# Side-chain replacements in a minibinder against a BTB/POZ and MATH domain protein

The starting design is a 73-residue helical minibinder modelled against the strands and adjoining loops of its target, BTB/POZ and MATH domain-containing protein 3-like isoform X1 from Pentapetalae.

Target sequence, possibly a single domain: MDSSNSGESSTIVKVSQQLKITNYSLLKGIGSGKYISSEPFSVDGNDWAIYFYPDGKNEDFNAAYVSVFIVLISDTGKDVKALFELVLLDQTGNDNDMVHSQFQGTLLREAYTMRYPGSMWGYKKFIKKIDLESSNFLKDDCIYINCTIGVVKTHMEEHASFTILP

Starting design: EPEDREPTREERIEFVVDIVMLALFPALKIFGSPGEPRLRRLYRRAKREVERLFAAGEYRFSRVKRRAVAALR

Modelled complex:
């Protein structure tokens, strides 16, 4: 048995949260850089939120795109390594969700390291507004966005003797 | 193509300002620089205070937030 491998294992703590956007027609046109936030939610001791920008995060695309980001809210003093998923839900039940996920084929070394409150992962060009407005993602002036965050934890249990565990 | 970047200094400042505005107005629904004149004036005051604290080398989020809120109340 190789002792270089014996002290380390990793798990992923996964939590999902949904942002429901109501009254999309009233939010469209509020201006680039303005956003709606989900309620904060906790994953492994850090707080996170989903930010929805109906006219885009900034002015780069002449408000042609919606932007969506997962944002670290808390300040724990530690770097957080995480994997992310955003899903724009198809409201017809025909299983045509728009999925952006890191959970397939992503190596742990490719997890993003988040250092500051306000660090974010997502898409400035999440979806074109014209495509959203003609899609089944928008129904009854509502949009649903699911977010999954997987925080990478490293376990060092073999550093301590088995007999220490309660 | 995802964007996975550390926030710029300006983005870090604006993030703290948005949190300060929420602390002052817990019912706030739309974030970013406000269009309403009274909120916009308060937003600019908050931004100046956060910028001052960052310039003074105070980058600890909780301390900057707390001091900026206190200065505006």
């Amino acid at each position: 048995m190789d002792s270089s491998n014996s002290g380390e294992s990793s798990t992923i703590v996964k939590v999902s949260q949904q942002l429901k956007i109501t009254n999309y027609s009233l939010l469209k046109g509020i201006g680039s850089g303005k956003y709606i936030s989900s309620e904060p939610f906790s994953v492994d001791g850090n707080d996170w939120a989903i930010y929805f920008y109906p006219d885009g995060k900034n002015e780069d695309f002449n408000a042609a795109y919606v932007s969506v980001f997962i944002v670290l809210i808390s300040d724990t003093g530690k770097d957080v390594k995480a994997l992310f998923e955003l899903v724009l839900l198809d409201q017809t039940g025909n299983d045509n969700d728009m999925v952006h996920s890191q959970f397939q084929g992503t190596l742990l070394r490719e997890a993003y390291t988040m250092r500051y409150p306000g660090s974010m992962w997502g898409y400035k060009k999440f979806i074109k507004k014209i495509d959203l407005e003609s899609s089944n993602f928008l129904k009854d002036d509502c949009i649903y966005i699911n977010c999954t965050i997987g925080v990478v934890k490293t376990h060092m249990e073999e550093h301590a003797s088995f007999t220490i565990l309660p | 193509e995802p964007e996975d970047r550390e926030p710029t200094r300006e983005e870090r400042i604006e993030f703290v300002v948005d949190i300060v505005m929420l602390a002052l107005f817990p019912a706030l629904k739309i974030f970013g620089s406000p269009g309403e004149p009274r909120l916009r004036r308060l937003y600019r005051r908050a931004k100046r205070e956060v910028e001052r604290l960052f310039a003074a080398g105070e980058y600890r989020f909780s301390r900057v937030k707390r001091r900026a809120v206190a200065a505006l109340r």

Target residues are labelled as such throughout; all others belong to the binder. Two binder loops form backbone hydrogen bonds with target strands, E3 with target G122 and F31 with target Y35. Helix 1 sets F15 against target I73, P117 and G118, and D18 against target Y35. In helix 3, F61 meets target D75 and P117.

All structures are computed, and calculation rather than measurement decides whether a replacement strengthens, weakens or maintains binding. Each candidate is made from and compared with the reference, the best design so far.

## The N-terminal segment and the contact with target D75

Candidate 1 carries E6K+F15Q. In the reference, loop residue E6 forms a salt bridge with target R115, and F15 rests on target I73, P117 and G118. The pair is strongly disfavored by the calculation, which yields no reliable binding geometry. Charge repulsion and loss of nonpolar contact are both plausible causes, but they cannot be separated here.

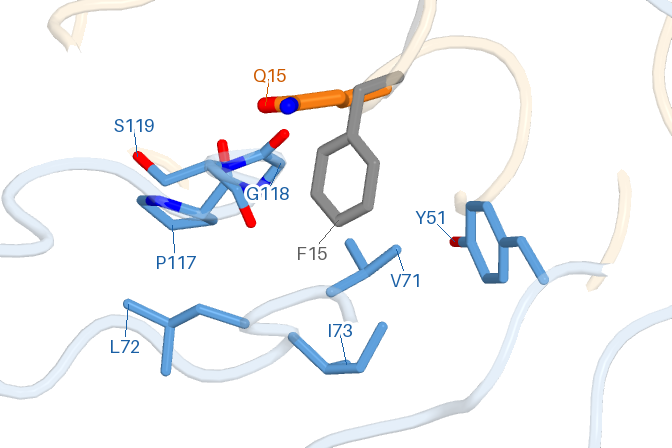
F15Q overlaid on the reference pose, with the old side chain gray, the new one orange and target residues, including I73, P117 and G118, blue. The close-ups each come from a single predicted structure, whose polar contacts are dashed; the text goes by what most predictions agree on, which may be fewer bonds.

Candidate 2 makes F61V in helix 3, where phenylalanine lies against target D75 and P117 and hydrogen-bonds to the former through its backbone. Predicted binding is greatly improved, and this becomes the reference. Valine keeps those contacts, while neighboring R60 gains a salt bridge with target D75. The smaller side chain may let this region settle more closely against the target.

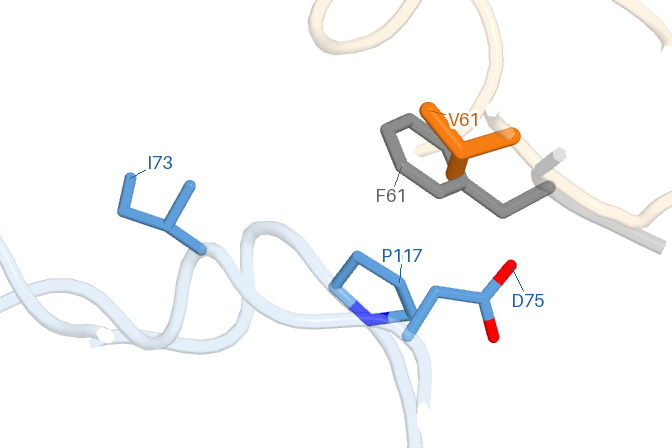
F61V beside target I73, D75 and P117.

Candidate 3, R60H, replaces the loop arginine that now pairs with target D75. Predicted binding is essentially unchanged, and R60 stays. Histidine touches the aspartate without a salt bridge, suggesting that the bridge is not the main benefit of F61V.

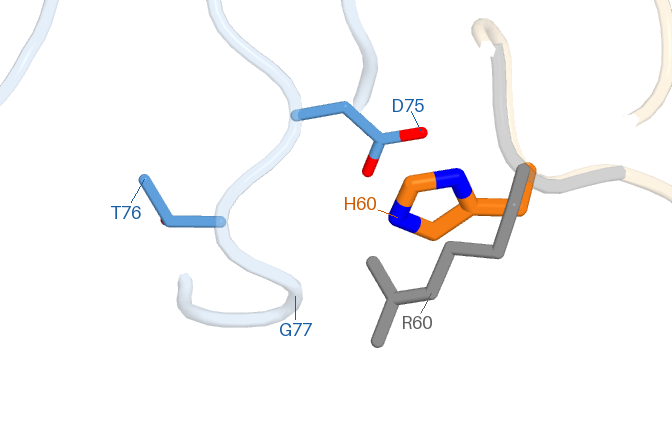
R60H near target D75, T76 and G77.

## The central loop and the flanking contacts

Candidate 4 introduces F31V at the loop residue that leans on target Y35 and pairs with its backbone. It is level with the reference by the score and is not retained. Valine preserves both interactions, so the ring appears dispensable. Elsewhere, binder I30 gains contact with target L27, and E11 loses a salt bridge with target K57.

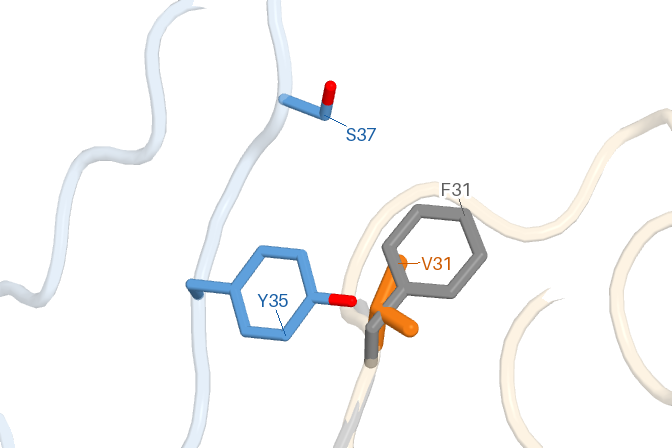
F31V beside target Y35 and S37.

Candidate 5 combines G32Q+V61L. Loop residue G32 only grazes target G33, K34 and Y35, while V61 contacts target D75 and P117. The calculation disfavors the pair. Glutamine adds a backbone hydrogen bond to target K34 and contact with target Y35, and leucine keeps the valine's partners. The contacts therefore do not explain the decline.

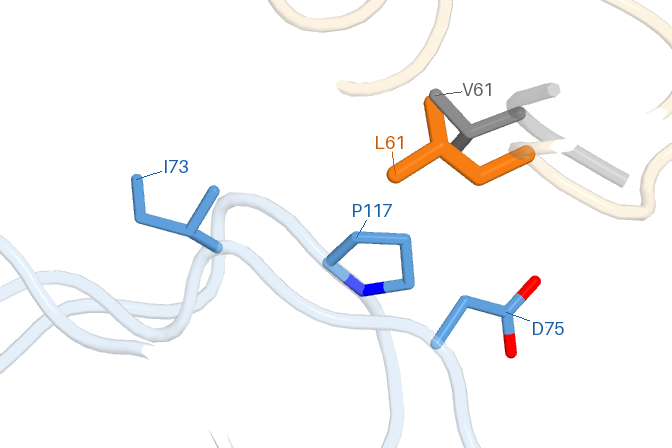
V61L with target I73, D75 and P117.

In candidate 6, E6D+E11H, the outgoing E6 touches target R115, and E11 of helix 1 forms a salt bridge with target K57. Predicted binding is sharply reduced. The binder can no longer be placed with confidence; losing the charge opposite target K57 may contribute, although this pair alone cannot establish that.

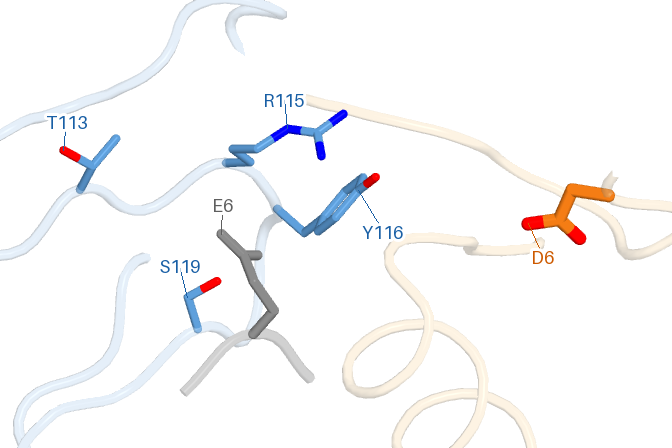
E6D superimposed on the reference pose, near target R115, Y116 and S119.

Candidate 7 carries I30V+V61F. Binder I30 lies in the central loop against target I30, K34 and I36, and V61 against target D75 and P117. The result is far inferior by the score. The shortened residue 30 no longer reaches target I30, while phenylalanine retains the contacts at 61. Reversing F61V probably accounts for some of the loss, leaving the effect of I30V unresolved.

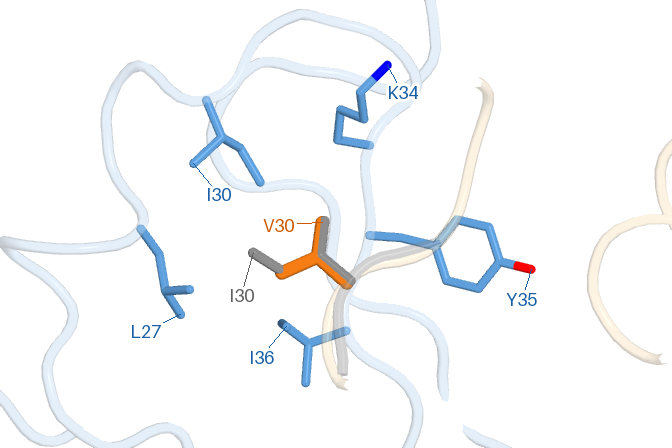
Binder I30V among target L27, I30, K34, Y35 and I36.

## The contacts with target Y35 and D75

Candidate 8, D18Y, alters the helix 1 aspartate that touches and hydrogen-bonds to target Y35. It is heavily disfavored by the calculation, and no dependable pose emerges. A bulky ring may not fit where the short polar side chain sits.

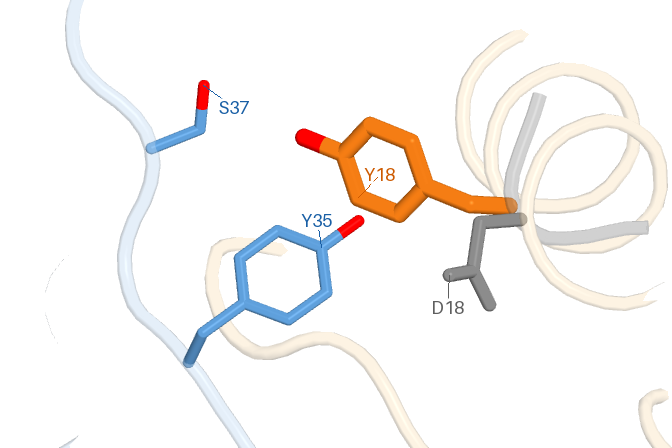
D18Y near target Y35 and S37.

Candidate 9 places V61H at the contact with target D75 and P117. Predicted binding is reduced. Histidine keeps the backbone hydrogen bond and touches target P117, but no longer nestles against target D75. New hydrogen bonds from E6 to target S119 and the target R115 backbone do not compensate. As with phenylalanine and leucine, a side chain larger than valine may fit less well.

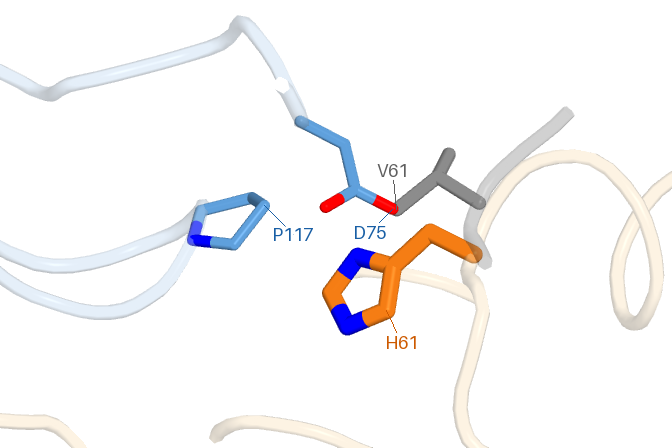
V61H beside target D75 and P117.

Candidate 10, R60N, again replaces the salt-bridge partner of target D75. The calculation shows no clear preference, so the reference stands. Asparagine makes only marginal contact with the aspartate, supporting the inference that this charge pair contributes little.

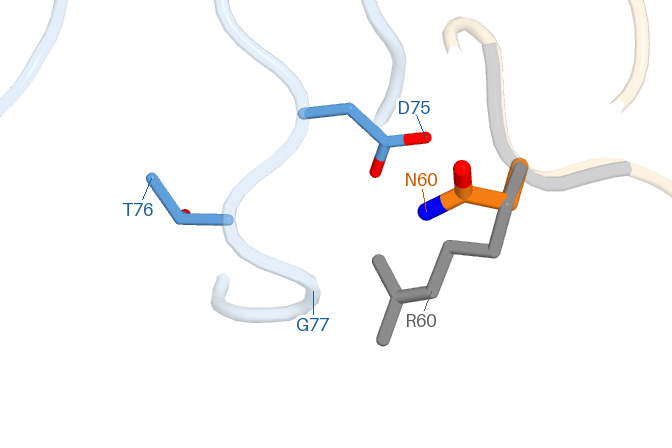
R60N with target D75, T76 and G77.

Candidate 11 makes D18N at the hydrogen bond to target Y35. Predicted binding is about the same, and D18 is kept. Asparagine preserves the bond, although its packing against target Y35 is lost, as is the contact of E6 with target R115. Taken with D18Y, this suggests that small size and hydrogen bonding matter more here than charge.

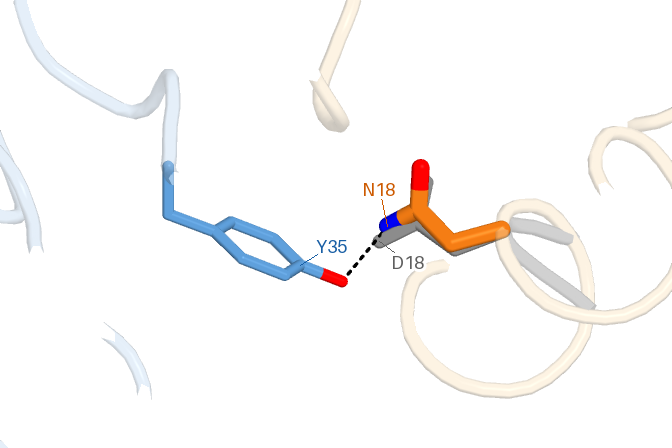
D18N beside target Y35.

## The N-terminal loop and the interface periphery

Candidate 12 carries E6D alone, shortening the loop glutamate that touches target R115. It is superior by the score and becomes the reference. Aspartate forms a salt bridge with target R115 and contacts target Y116, probably because the shorter chain positions its carboxylate better. This points to E11H, alone or in combination, as the liability in candidate 6.

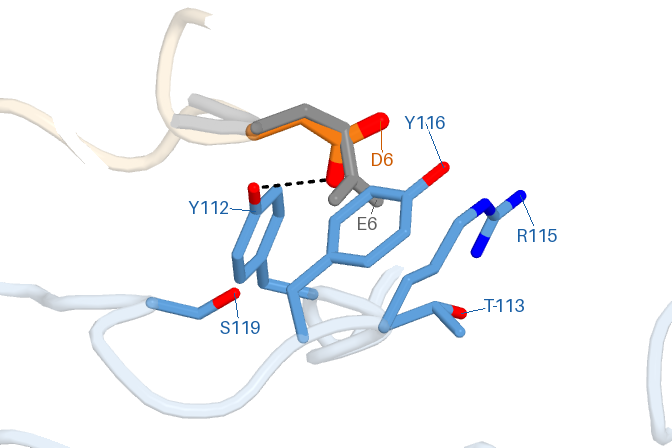
E6D among target Y112, T113, R115, Y116 and S119.

Candidate 13 joins two loop replacements, E3D+S33E. E3 touches target F69 and K124 and pairs with the backbone of target G122; S33 makes a backbone hydrogen bond to target K34. Predicted binding is improved, and both are carried forward. D3 keeps its partners and now forms a salt bridge with target K124, while E33 retains the backbone bond. The new charge pair is a plausible cause, but neither replacement is tested alone.

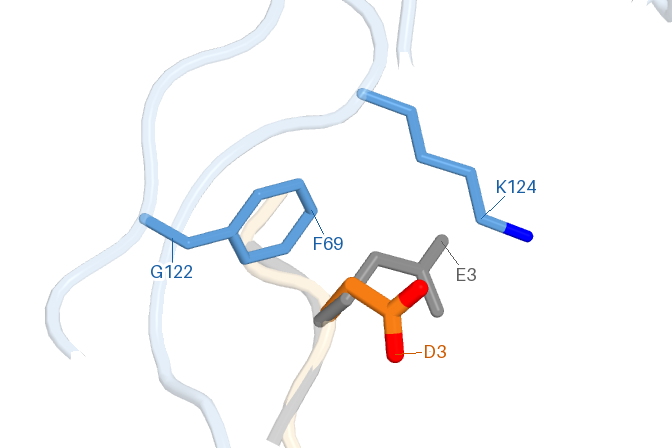
E3D with target F69, G122 and K124.

Candidate 14, A27G+R63A, changes a loop residue and a helix 3 residue, neither in persistent contact with the target. It is comparable to the reference by the score and is not adopted. The new residues also lack steady contacts. The salt bridge from D6 to target R115 and a hydrogen bond from R60 to the target D75 backbone disappear without evident cost, a caution against crediting single modelled bonds.

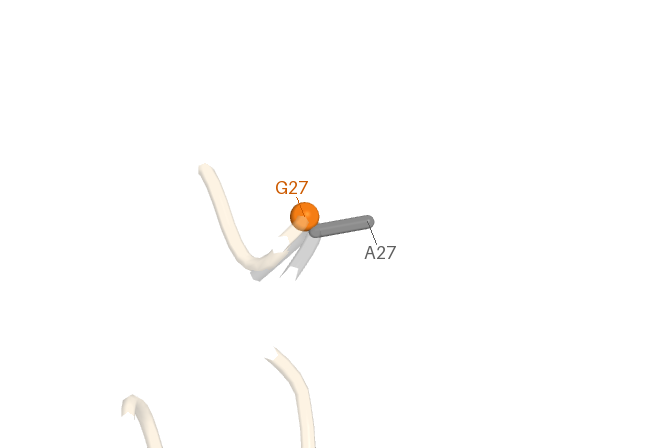
A27G, with no target residue near enough to be shown.

## The aromatic contacts and the approach to helix 1

Candidate 15 applies F31V to the present reference, where F31 still touches target Y35 and bonds to its backbone. Predicted binding is effectively unchanged, and F31 remains. Valine again keeps both interactions, and binder I30 again reaches target L27. The backbone pairing seems more important than the aromatic ring.

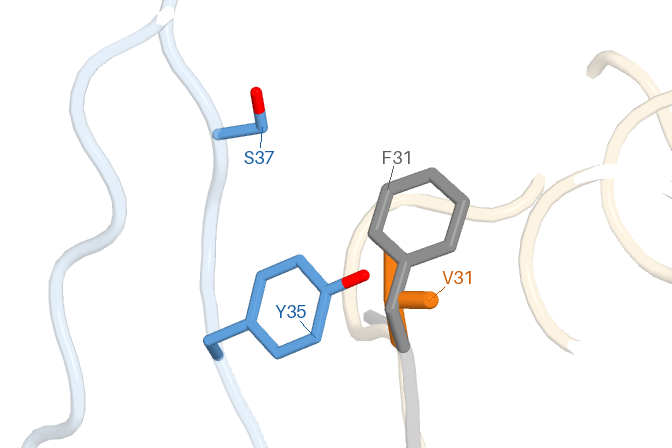
F31V next to target Y35 and S37.

Candidate 16 makes F15V in helix 1, where the ring covers target I73, P117 and G118. This design is inferior by the score. Of those residues, valine reaches only target G118, and R60 loses its bond to the target D75 backbone. New contacts appear from P7 to target G118, F31 to target S37 and the S62 backbone to target D75, but apparently cannot replace the ring's broad nonpolar surface.

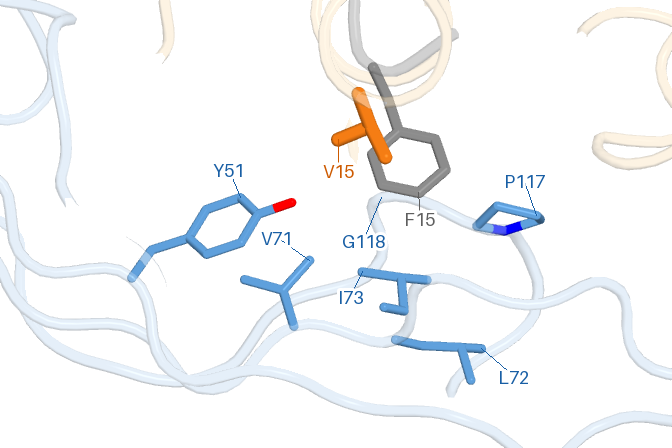
F15V among target residues including I73, P117 and G118.

Candidate 17, P7E, replaces the loop proline lying against target Y116 and S119. The calculation strongly disfavors it. Glutamate touches target S119 and hydrogen-bonds to its backbone, but loses target Y116. Proline probably supplies both nonpolar contact and a restraint on loop shape that flexible glutamate cannot.

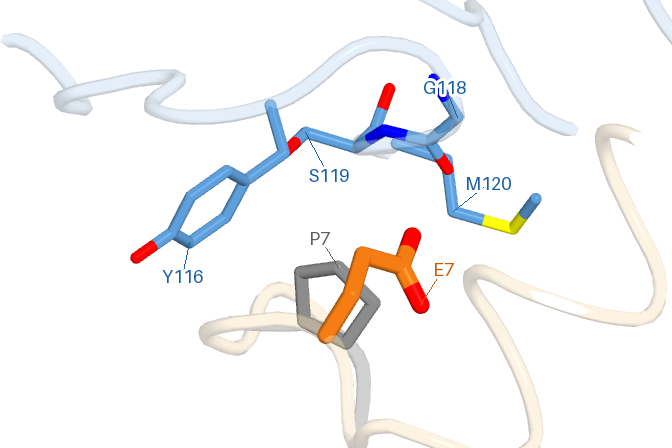
P7E near target Y116, G118, S119 and M120.

## The interface as a whole

The best design is candidate 13, which carries E3D+E6D+S33E+F61V. Its predicted binding is greatly improved over the start, and its interface is modelled with confidence.

Final sequence: EPDDRDPTREERIEFVVDIVMLALFPALKIFGEPGEPRLRRLYRRAKREVERLFAAGEYRVSRVKRRAVAALR

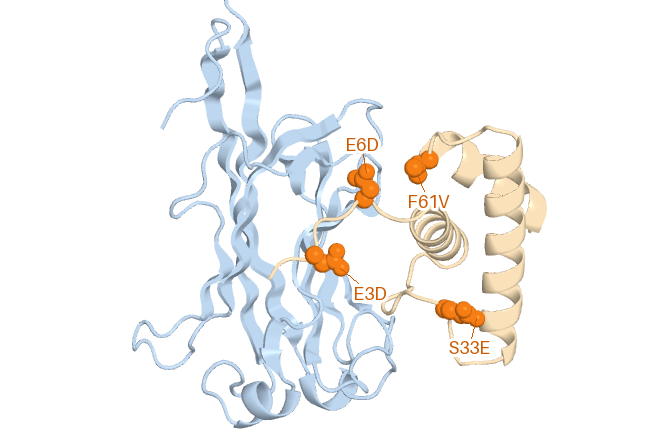
The final complex, with the target pale blue, the binder pale orange and side chains that differ from the start as orange spheres.

The predictions favor a binder that pairs its backbone with target G122 and Y35 and presents nonpolar side chains of suitable size: proline at 7, a large ring at 15 and compact valine at 61. They also favor acidic residues opposite the target's basic ones: aspartate at 6 for target R115, probably glutamate at 11 for target K57, and aspartate at 3 for target K124, the last supported only together with E33. Position 18 suits a short hydrogen-bonding residue, either aspartate or asparagine.

Positions 31 and 60 tolerate the replacements tried, as do 27 and 63 together. The predictions argue against side chains larger than valine at 61, tyrosine at 18, a smaller residue at 15 and glutamate at 7, and less directly against lysine at 6 and histidine at 11.